# A minibinder against a Nocardia acyl transferase

The target was an acyl transferase from Nocardia, and the sequence used may represent a single domain of it.

Target sequence: MAPPVIQSPVPPIIQSPVPPVSPPTTSPATGYPPSGTTFSGENMTAGQITDLQQAVDNGHQPWRLDRVSVAKSFLQGRFGWTDVQTEFGPPTVLFVTNKDGGKLSVHLVQPATQGDNGIWEVASGTWN

The starting design was a 91-residue minibinder: DEFEFDEEEIERELRELVEDALDDMKDKGLFKFDDDDEDNEEGRRIFNIIVRFARRNLRKKNGGKDLSEKTDRKIYRIVKKIIKEYLASNR

The two are predicted to dock like this:
Amino acid sequence: MAPPVIQSPVPPIIQSPVPPVSPPTTSPATGYPPSGTTFSGENMTAGQITDLQQAVDNGHQPWRLDRVSVAKSFLQGRFGWTDVQTEFGPPTVLFVTNKDGGKLSVHLVQPATQGDNGIWEVASGTWN
Amino acid sequence: DEFEFDEEEIERELRELVEDALDDMKDKGLFKFDDDDEDNEEGRRIFNIIVRFARRNLRKKNGGKDLSEKTDRKIYRIVKKIIKEYLASNR
């Protein structure tokens, strides 16, 4: 019995070609995307998550335990925002207003350890 | 008679750890010394993060046992002191 000759061991990690998700769309009148527009979060890999949780467990980057700090760091990196007002909504959603009146929601998850010792990650966001 | 860490021992154990955490948060833009709006809420949030972090590390040095209330109050005072000194040096 010969083994199958078809390339069956290629796992179909089905990564469908995702259509391009976002040309950046901004409203010319406000300079911000329309209300309801979503954006991706940090998209950390499993290895990055494991390494980051381990770094925090070993006494590094304690801000990763704080939802507000994680969201602020993300918004600074993604949009250059440095002076924002924040307000909690549901426990995993942070409402953010920048100094120019732009508003969005940041959705956060704990991708590794749950609870007080778990790192937070920005999973996504939604313009308001 | 309960064994407790004294304040000099707590400060010695915590100073580098707290200052390194503050340096990291400053480098990430997570607080600013020149914020004109005097956001006491942000300062309180950062203080609470650092205190929680300090307690975790002292608890590990205490064999994983819970710290006494007296030791917790000393941590609170000492972390506050270290943060004030850090802010005075870095403004």

The site was a mostly helical stretch of the target running from Val56 to Gln76, together with strand residues Gln85 and Thr86 and loop residue Asn117. It offered nonpolar surface at Pro62, Trp63, Leu65 and Val68, alongside the charges of Asp57, Asp66 and Lys72. All structures and binding changes described here were computed by a model that judged predicted interfaces, and none was measured.

In the starting design, binder helix 1 placed Ala21 against target Pro62 and gathered Asp24, Met25 and Lys28 around target Trp63, joined by Leu30 from the following loop. Binder helix 2 presented Glu42, Arg45, Ile49, Arg52 and Phe53 to the target surface between Lys72 and Gly59. Each step made one or two substitutions in the best binder so far, called the parent, and was compared with it.

## Helix 2 and the target's aspartates

Step 1 combined K32V and I49A, and computed binding went down. In the parent, binder Ile49 lay against target Pro62 and Asp66, while Lys32 in the binder loop only grazed target Thr82. The variant could not be placed reliably on the target. Alanine may have been too short to fill the space at position 49, but the two substitutions were not tested separately. Neither was kept.

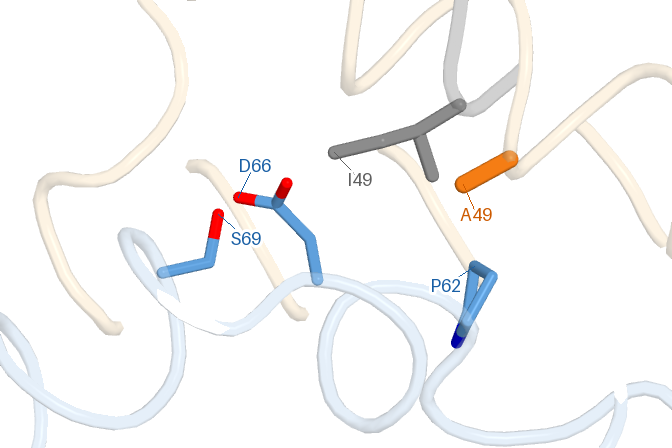
I49A beside target Pro62, Asp66 and Ser69, with the old side chain in gray, the new one in orange and target residues in blue. Only one of the repeated predictions is pictured each time, with dashes for its possible hydrogen bonds; the text goes by what most predictions agree on, which may be fewer bonds.

Step 2 made R45G and R56F in helix 2, and the variant ranked lower than the parent. Binder Arg45 had formed a salt bridge with target Asp66, hydrogen-bonded to Ser69 and rested against Val68. Binder Arg56 had only brushed target Val56, Asp57, Leu65 and Asn117. No dependable arrangement of the new complex emerged. Glycine has no side chain to replace those interactions and also tends to loosen a helix. The starting design remained the parent.

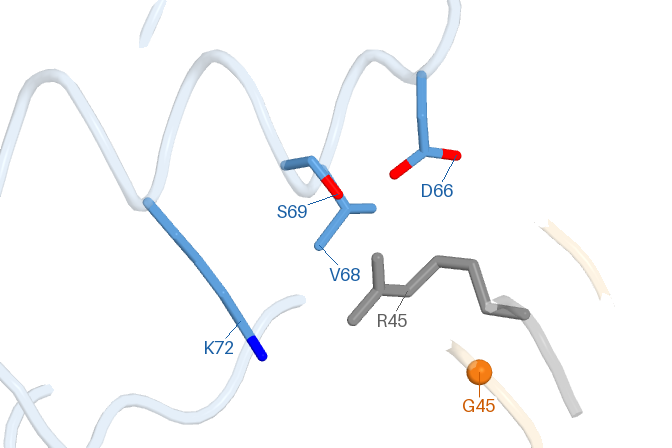
R45G with target Asp66, Val68, Ser69 and Lys72.

In step 3, R56F was made alone, and the modelled interface improved. The glancing contacts of the arginine gave way to a phenyl ring seated against target Asp57 and Asn117, and binder Arg52 gained a contact with target Asp116. A rigid ring can lie along the carbon atoms and flat groups of polar residues, which may have suited this patch better than a flexible, charged chain. The result also pointed to R45G as the harmful part of step 2. R56F was carried forward.

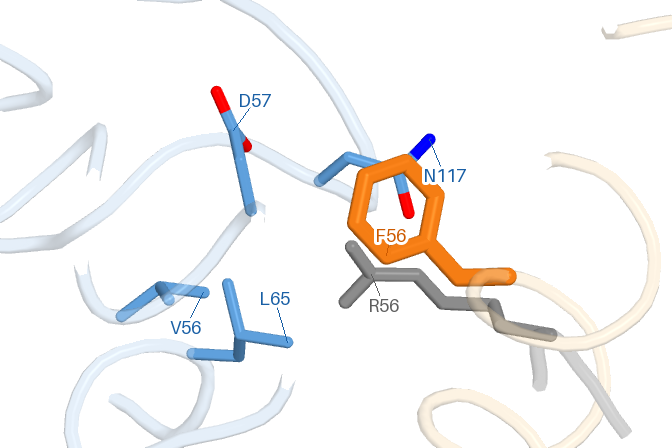
R56F among target Val56, Asp57, Leu65 and Asn117.

## Around target Trp63 and Lys72

Step 4 paired K28R with E41R, and predicted affinity was higher. At binder position 28, arginine leaned on target Trp63 as lysine had, while position 41 in helix 2 made no lasting target contact before or after. Arginine's flat guanidinium group can stack on an indole ring, and the charge reversal at position 41 might have acted at a distance. The contacts did not reveal which substitution mattered. Both entered the parent.

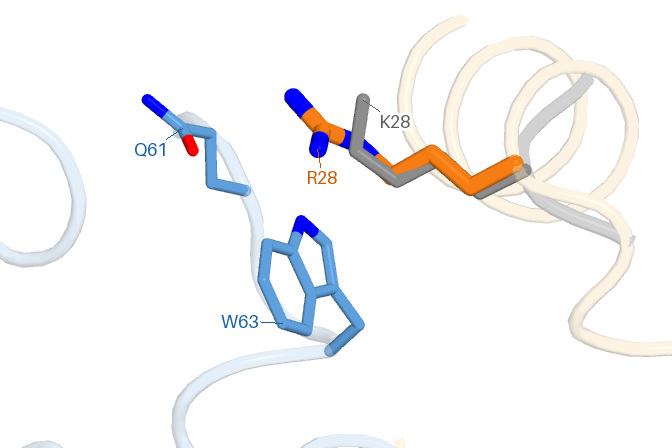
K28R next to target Gln61 and Trp63.

With E42Y in step 5, computed binding went down sharply. Binder Glu42, near the start of helix 2, had formed a salt bridge with target Lys72, and the tyrosine variant had no trustworthy placement. Because that lysine also lay close to binder Arg45, the glutamate may have eased the repulsion between the positive charges, which a neutral ring would do poorly. The parent kept Glu42.

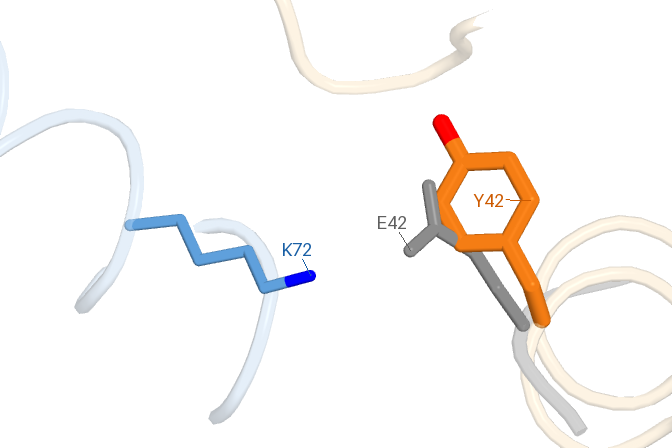
E42Y opposite target Lys72.

## Helix 2 along target Gly59, Pro62 and Asp66

Step 6 introduced I49M, and the design ranked higher. In this parent, binder Ile49 touched only target Asp66, whereas methionine reached both Asp66 and Pro62. Its longer, unbranched side chain may have adapted more easily to the surface, and methionine also generally suits a helix better than isoleucine does. The Met49 variant became the parent.

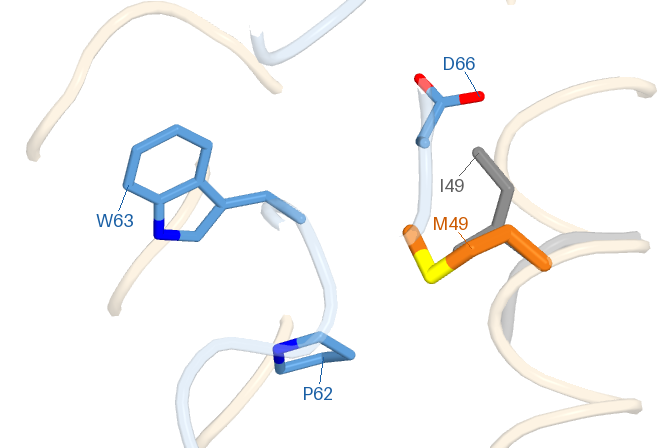
I49M with target Pro62, Trp63 and Asp66.

Step 7 brought R45K and F53L together, and the modelled interface deteriorated severely. Binder Phe53 had covered target Gly59, His60 and Pro62, and binder Arg45 had engaged target Asp66 and Val68. Where the variant would sit was left uncertain. Lysine keeps the charge but lacks arginine's forked hydrogen-bonding group, and leucine stays nonpolar but lacks a broad aromatic face. Either loss could have been responsible, and both substitutions were dropped.

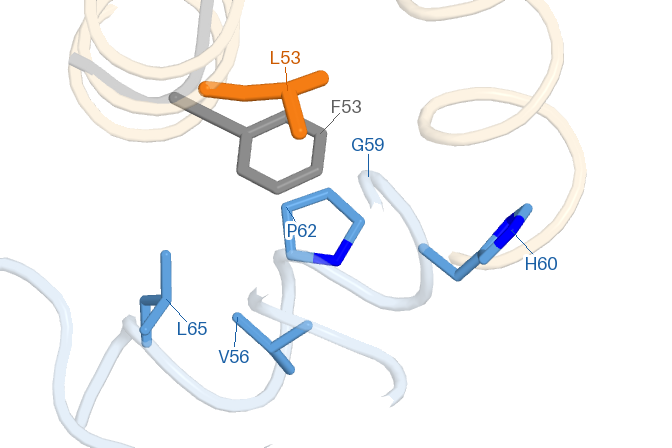
F53L, with the variant overlaid on the parent's pose, near target Val56, Gly59, His60, Pro62 and Leu65.

Step 8 tested R45G by itself, and predicted affinity was far lower. The substitution removed the side chain that had paired with target Asp66 and lain against Val68, and the model found no convincing way to seat the binder. This supported the reading of step 2, although lost contacts could not be distinguished from a less stable helix. The parent was unchanged.

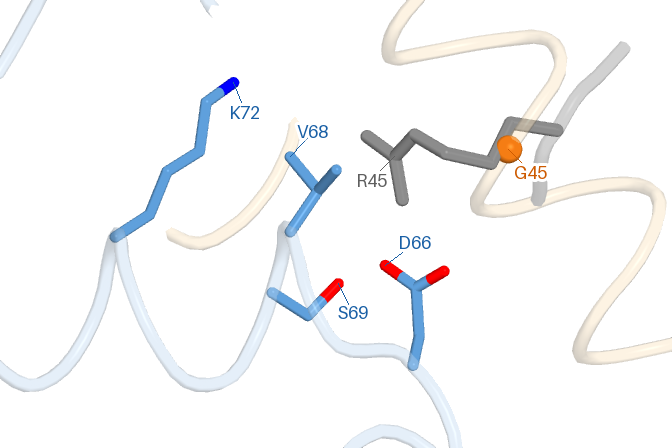
R45G facing target Asp66, Val68, Ser69 and Lys72.

After R55E and N57M in step 9, computed binding went up. Binder Asn57 had skimmed target Asp57, Asn58 and Gly59, and the methionine settled against Gly59, while binder Leu17 lost its contact with that glycine. Position 55 had no persistent contact with the target in either form. Glycine leaves the backbone exposed for a nonpolar side chain to cover, so Met57 was a plausible contributor, but an effect of the charge reversal could not be excluded. Both substitutions were retained.

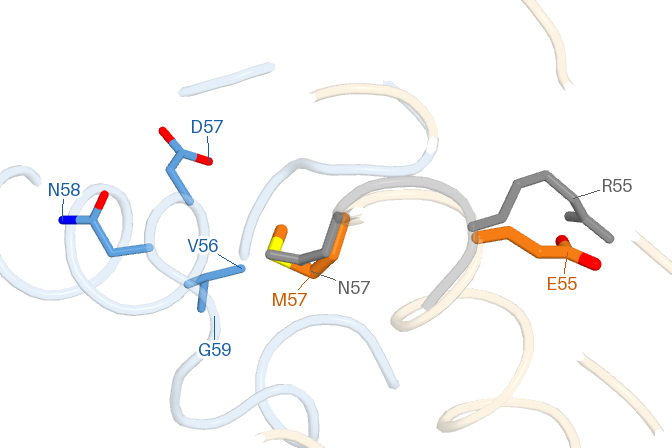
N57M and R55E with target Val56, Asp57, Asn58 and Gly59.

## The target helix around Ser69

Step 10 made L30Q in the binder loop, and the variant ranked far lower. Leucine had nestled against target Trp63, Lys72 and Ser73. Glutamine instead lay against target Ser69 and hydrogen-bonded to its side chain and backbone, while binder Phe53 lost touch with target His60. The new hydrogen bonds apparently did not repay the lost nonpolar contact, perhaps because an amide must shed water to form them. Leu30 stayed.

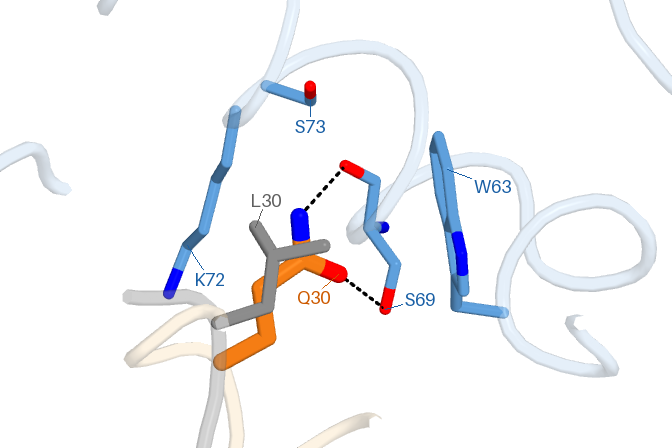
L30Q among target Trp63, Ser69, Lys72 and Ser73.

Step 11 combined D23S with E42Y, and predicted affinity was much lower. Position 23 in binder helix 1 had no regular target partner with either residue. Tyr42 met target Val68 and Lys72 and hydrogen-bonded to Ser69, but the salt bridge was gone. Binder Arg45 now touched target Phe88 and lay near the like charge of Arg67 instead of Lys72. Binder Leu30 gained target Ser69, and binder Phe53 lost target His60. Together with step 5, this suggested that added contact could not replace the charge pair. The variant was set aside.

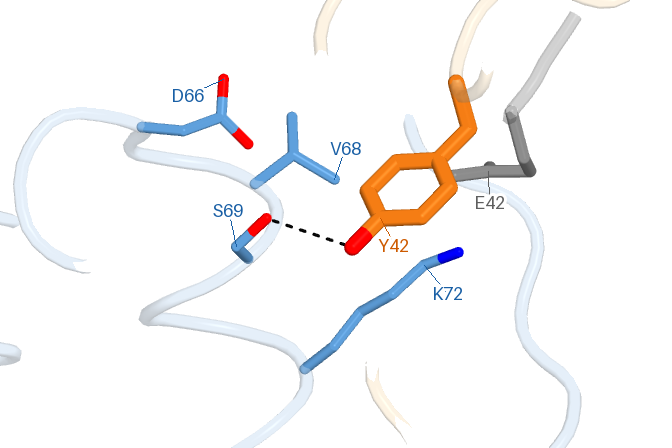
E42Y beside target Asp66, Val68, Ser69 and Lys72.

R45V, in step 12, sent computed binding steeply down. The binder's arginine had reached target Asp66, Val68 and Ser69, whereas the valine variant gave no reliable complex to inspect. Valine is short, forms neither a salt bridge nor a side-chain hydrogen bond, and is a relatively poor helix former. Any relief from removing a positive charge near target Lys72 seemed to be outweighed, and the parent kept Arg45.

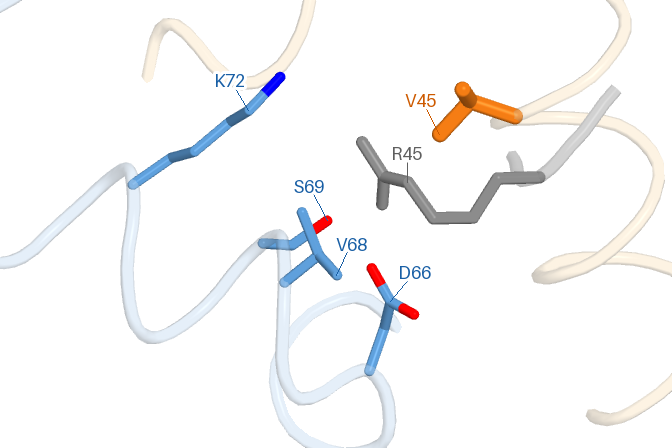
R45V, with the variant superimposed on the parent's pose, near target Asp66, Val68, Ser69 and Lys72.

## The nonpolar face of helix 2 and the binder's periphery

Step 13 made M49I and F56N, and the modelled interface deteriorated greatly. Binder Phe56 had rested on target Asn117, which asparagine scarcely reached. The restored Ile49 touched target Pro62 and Asp66, where Met49 in this parent touched Pro62 alone. Binder Phe53 lost target His60 and Leu65, while binder Leu30 gained target Ser69. Both substitutions removed residues that had helped individually, so both may have contributed. Since isoleucine could also reach Pro62, that contact alone probably did not explain step 6. Neither change was kept.

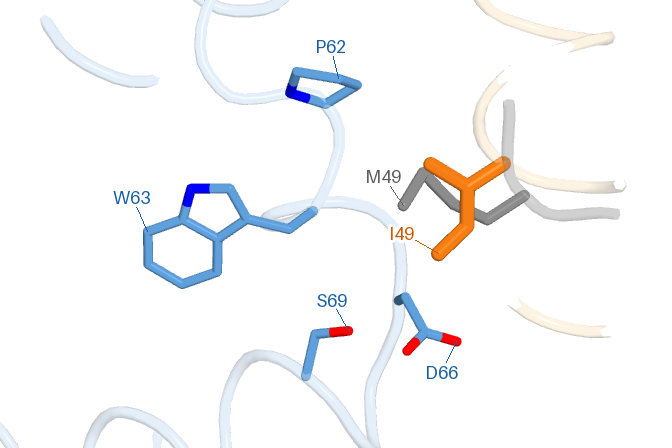
M49I with target Pro62, Trp63, Asp66 and Ser69.

In step 14, D6T and I75T left predicted affinity essentially unchanged. Position 6 lay in a binder loop and position 75 in helix 3, and neither engaged the target consistently before or after. Binder Phe53 again lost its contact with target His60, which suggested that this loss alone did not account for the large drops in other steps. The parent stayed as it was.

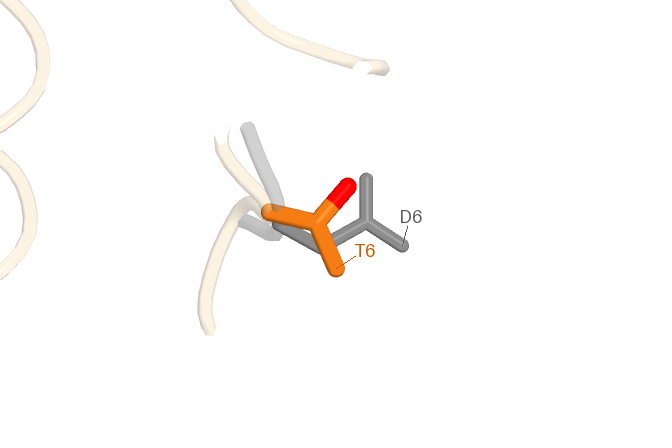
D6T in a binder loop, with no target residue near enough to be drawn.

## The patch at target Asp66 and Val68

Step 15 introduced R45F, and the design ranked far below the parent. The model could not settle on a binding position for it. Phenylalanine offered bulk that might have covered target Val68, but nothing to replace the arginine's salt bridge to Asp66 or hydrogen bond to Ser69. Size alone therefore seemed insufficient at this binder position, and the substitution was discarded.

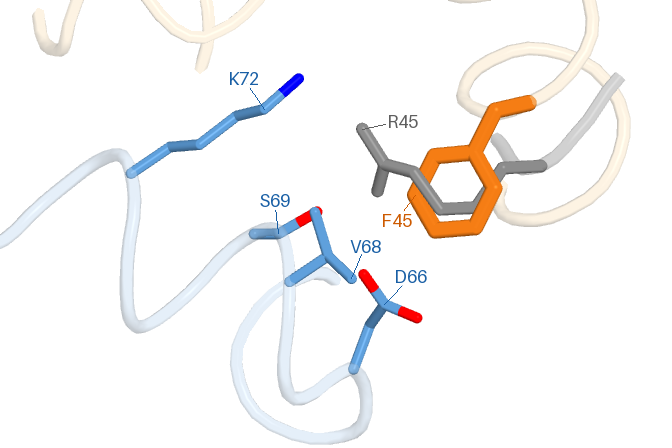
R45F near target Asp66, Val68, Ser69 and Lys72.

Step 16 paired R45H with F56Y, and computed binding went down. Binder His45 still touched target Asp66 and Val68 and hydrogen-bonded to Asp66, but lacked the salt bridge and the bond to Ser69. Binder Tyr56 stayed against target Asn117 and added a hydrogen bond to Asp57. Elsewhere, binder Leu17 regained target Gly59 and binder Phe53 lost target His60. Histidine may have done part of arginine's job, though the effect of tyrosine was not isolated. Neither was adopted.

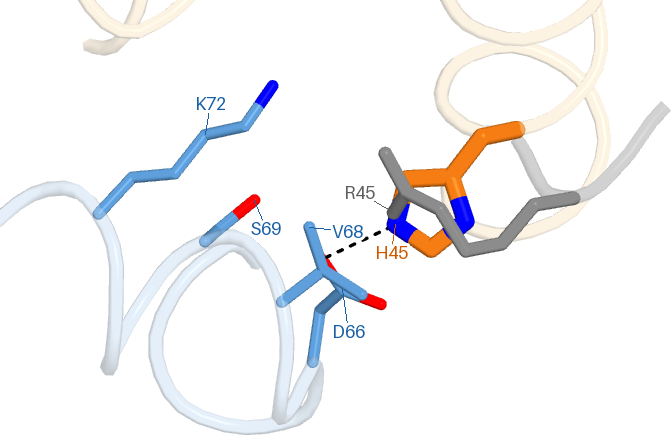
R45H alongside target Asp66, Val68, Ser69 and Lys72.

With D24T and R45E in step 17, predicted affinity was far lower. Binder Asp24 had accepted a hydrogen bond from target Trp63, and binder Arg45 had complemented the charge of target Asp66. The variant's placement was too uncertain for new contacts to be assigned. Glutamate would be expected to repel Asp66, and threonine might not have reached the indole, but their shares in the loss were unknown. The parent was retained.

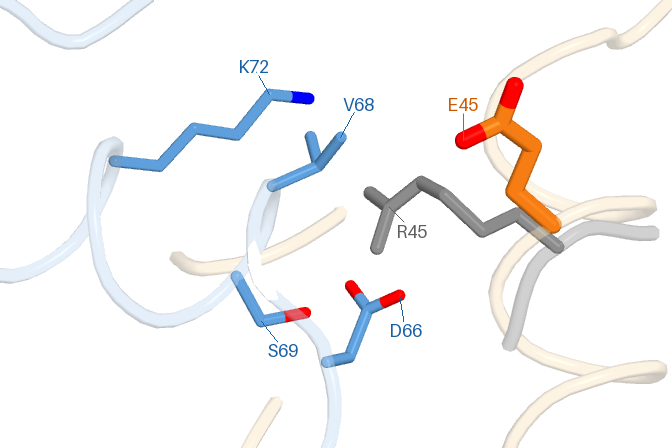
R45E opposite target Asp66, Val68, Ser69 and Lys72.

## The whole interface

The best design was the one made in step 9, carrying K28R, E41R, I49M, R55E, R56F and N57M. It ranked far higher than the starting design, and its interface was predicted with confidence. In that complex, binder Arg28 also hydrogen-bonded to target Gln61, and binder Lys60 to the backbone of target Asp57.

Final sequence: DEFEFDEEEIERELRELVEDALDDMKDRGLFKFDDDDEDNREGRRIFNMIVRFAEFMLRKKNGGKDLSEKTDRKIYRIVKKIIKEYLASNR

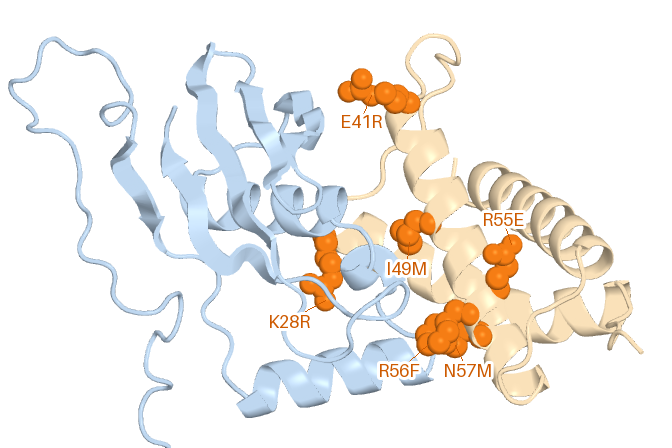
The final complex, with the target in pale blue, the binder in pale orange and side chains that differ from the start as orange spheres.

The predictions favored matched charges on binder helix 2, with arginine at position 45 for target Asp66 and glutamate at position 42 for target Lys72. Further along, they favored a flexible nonpolar methionine at 49 by target Pro62 and a phenyl ring at 56 by target Asn117. Around target Trp63, nonpolar leucine was preferred at binder position 30. Support for the binder's hydrogen-bonding Asp24, cationic Arg28, aromatic Phe53 and nonpolar Met57 was less direct, because each was varied only alongside another residue.

The changes to avoid, on these predictions, were replacing binder Arg45, exchanging the charge of Glu42 for a ring, and trading the nonpolar contacts of Leu30 for polar ones. New hydrogen bonds did not rescue computed binding in any variant that gave up one of those interactions.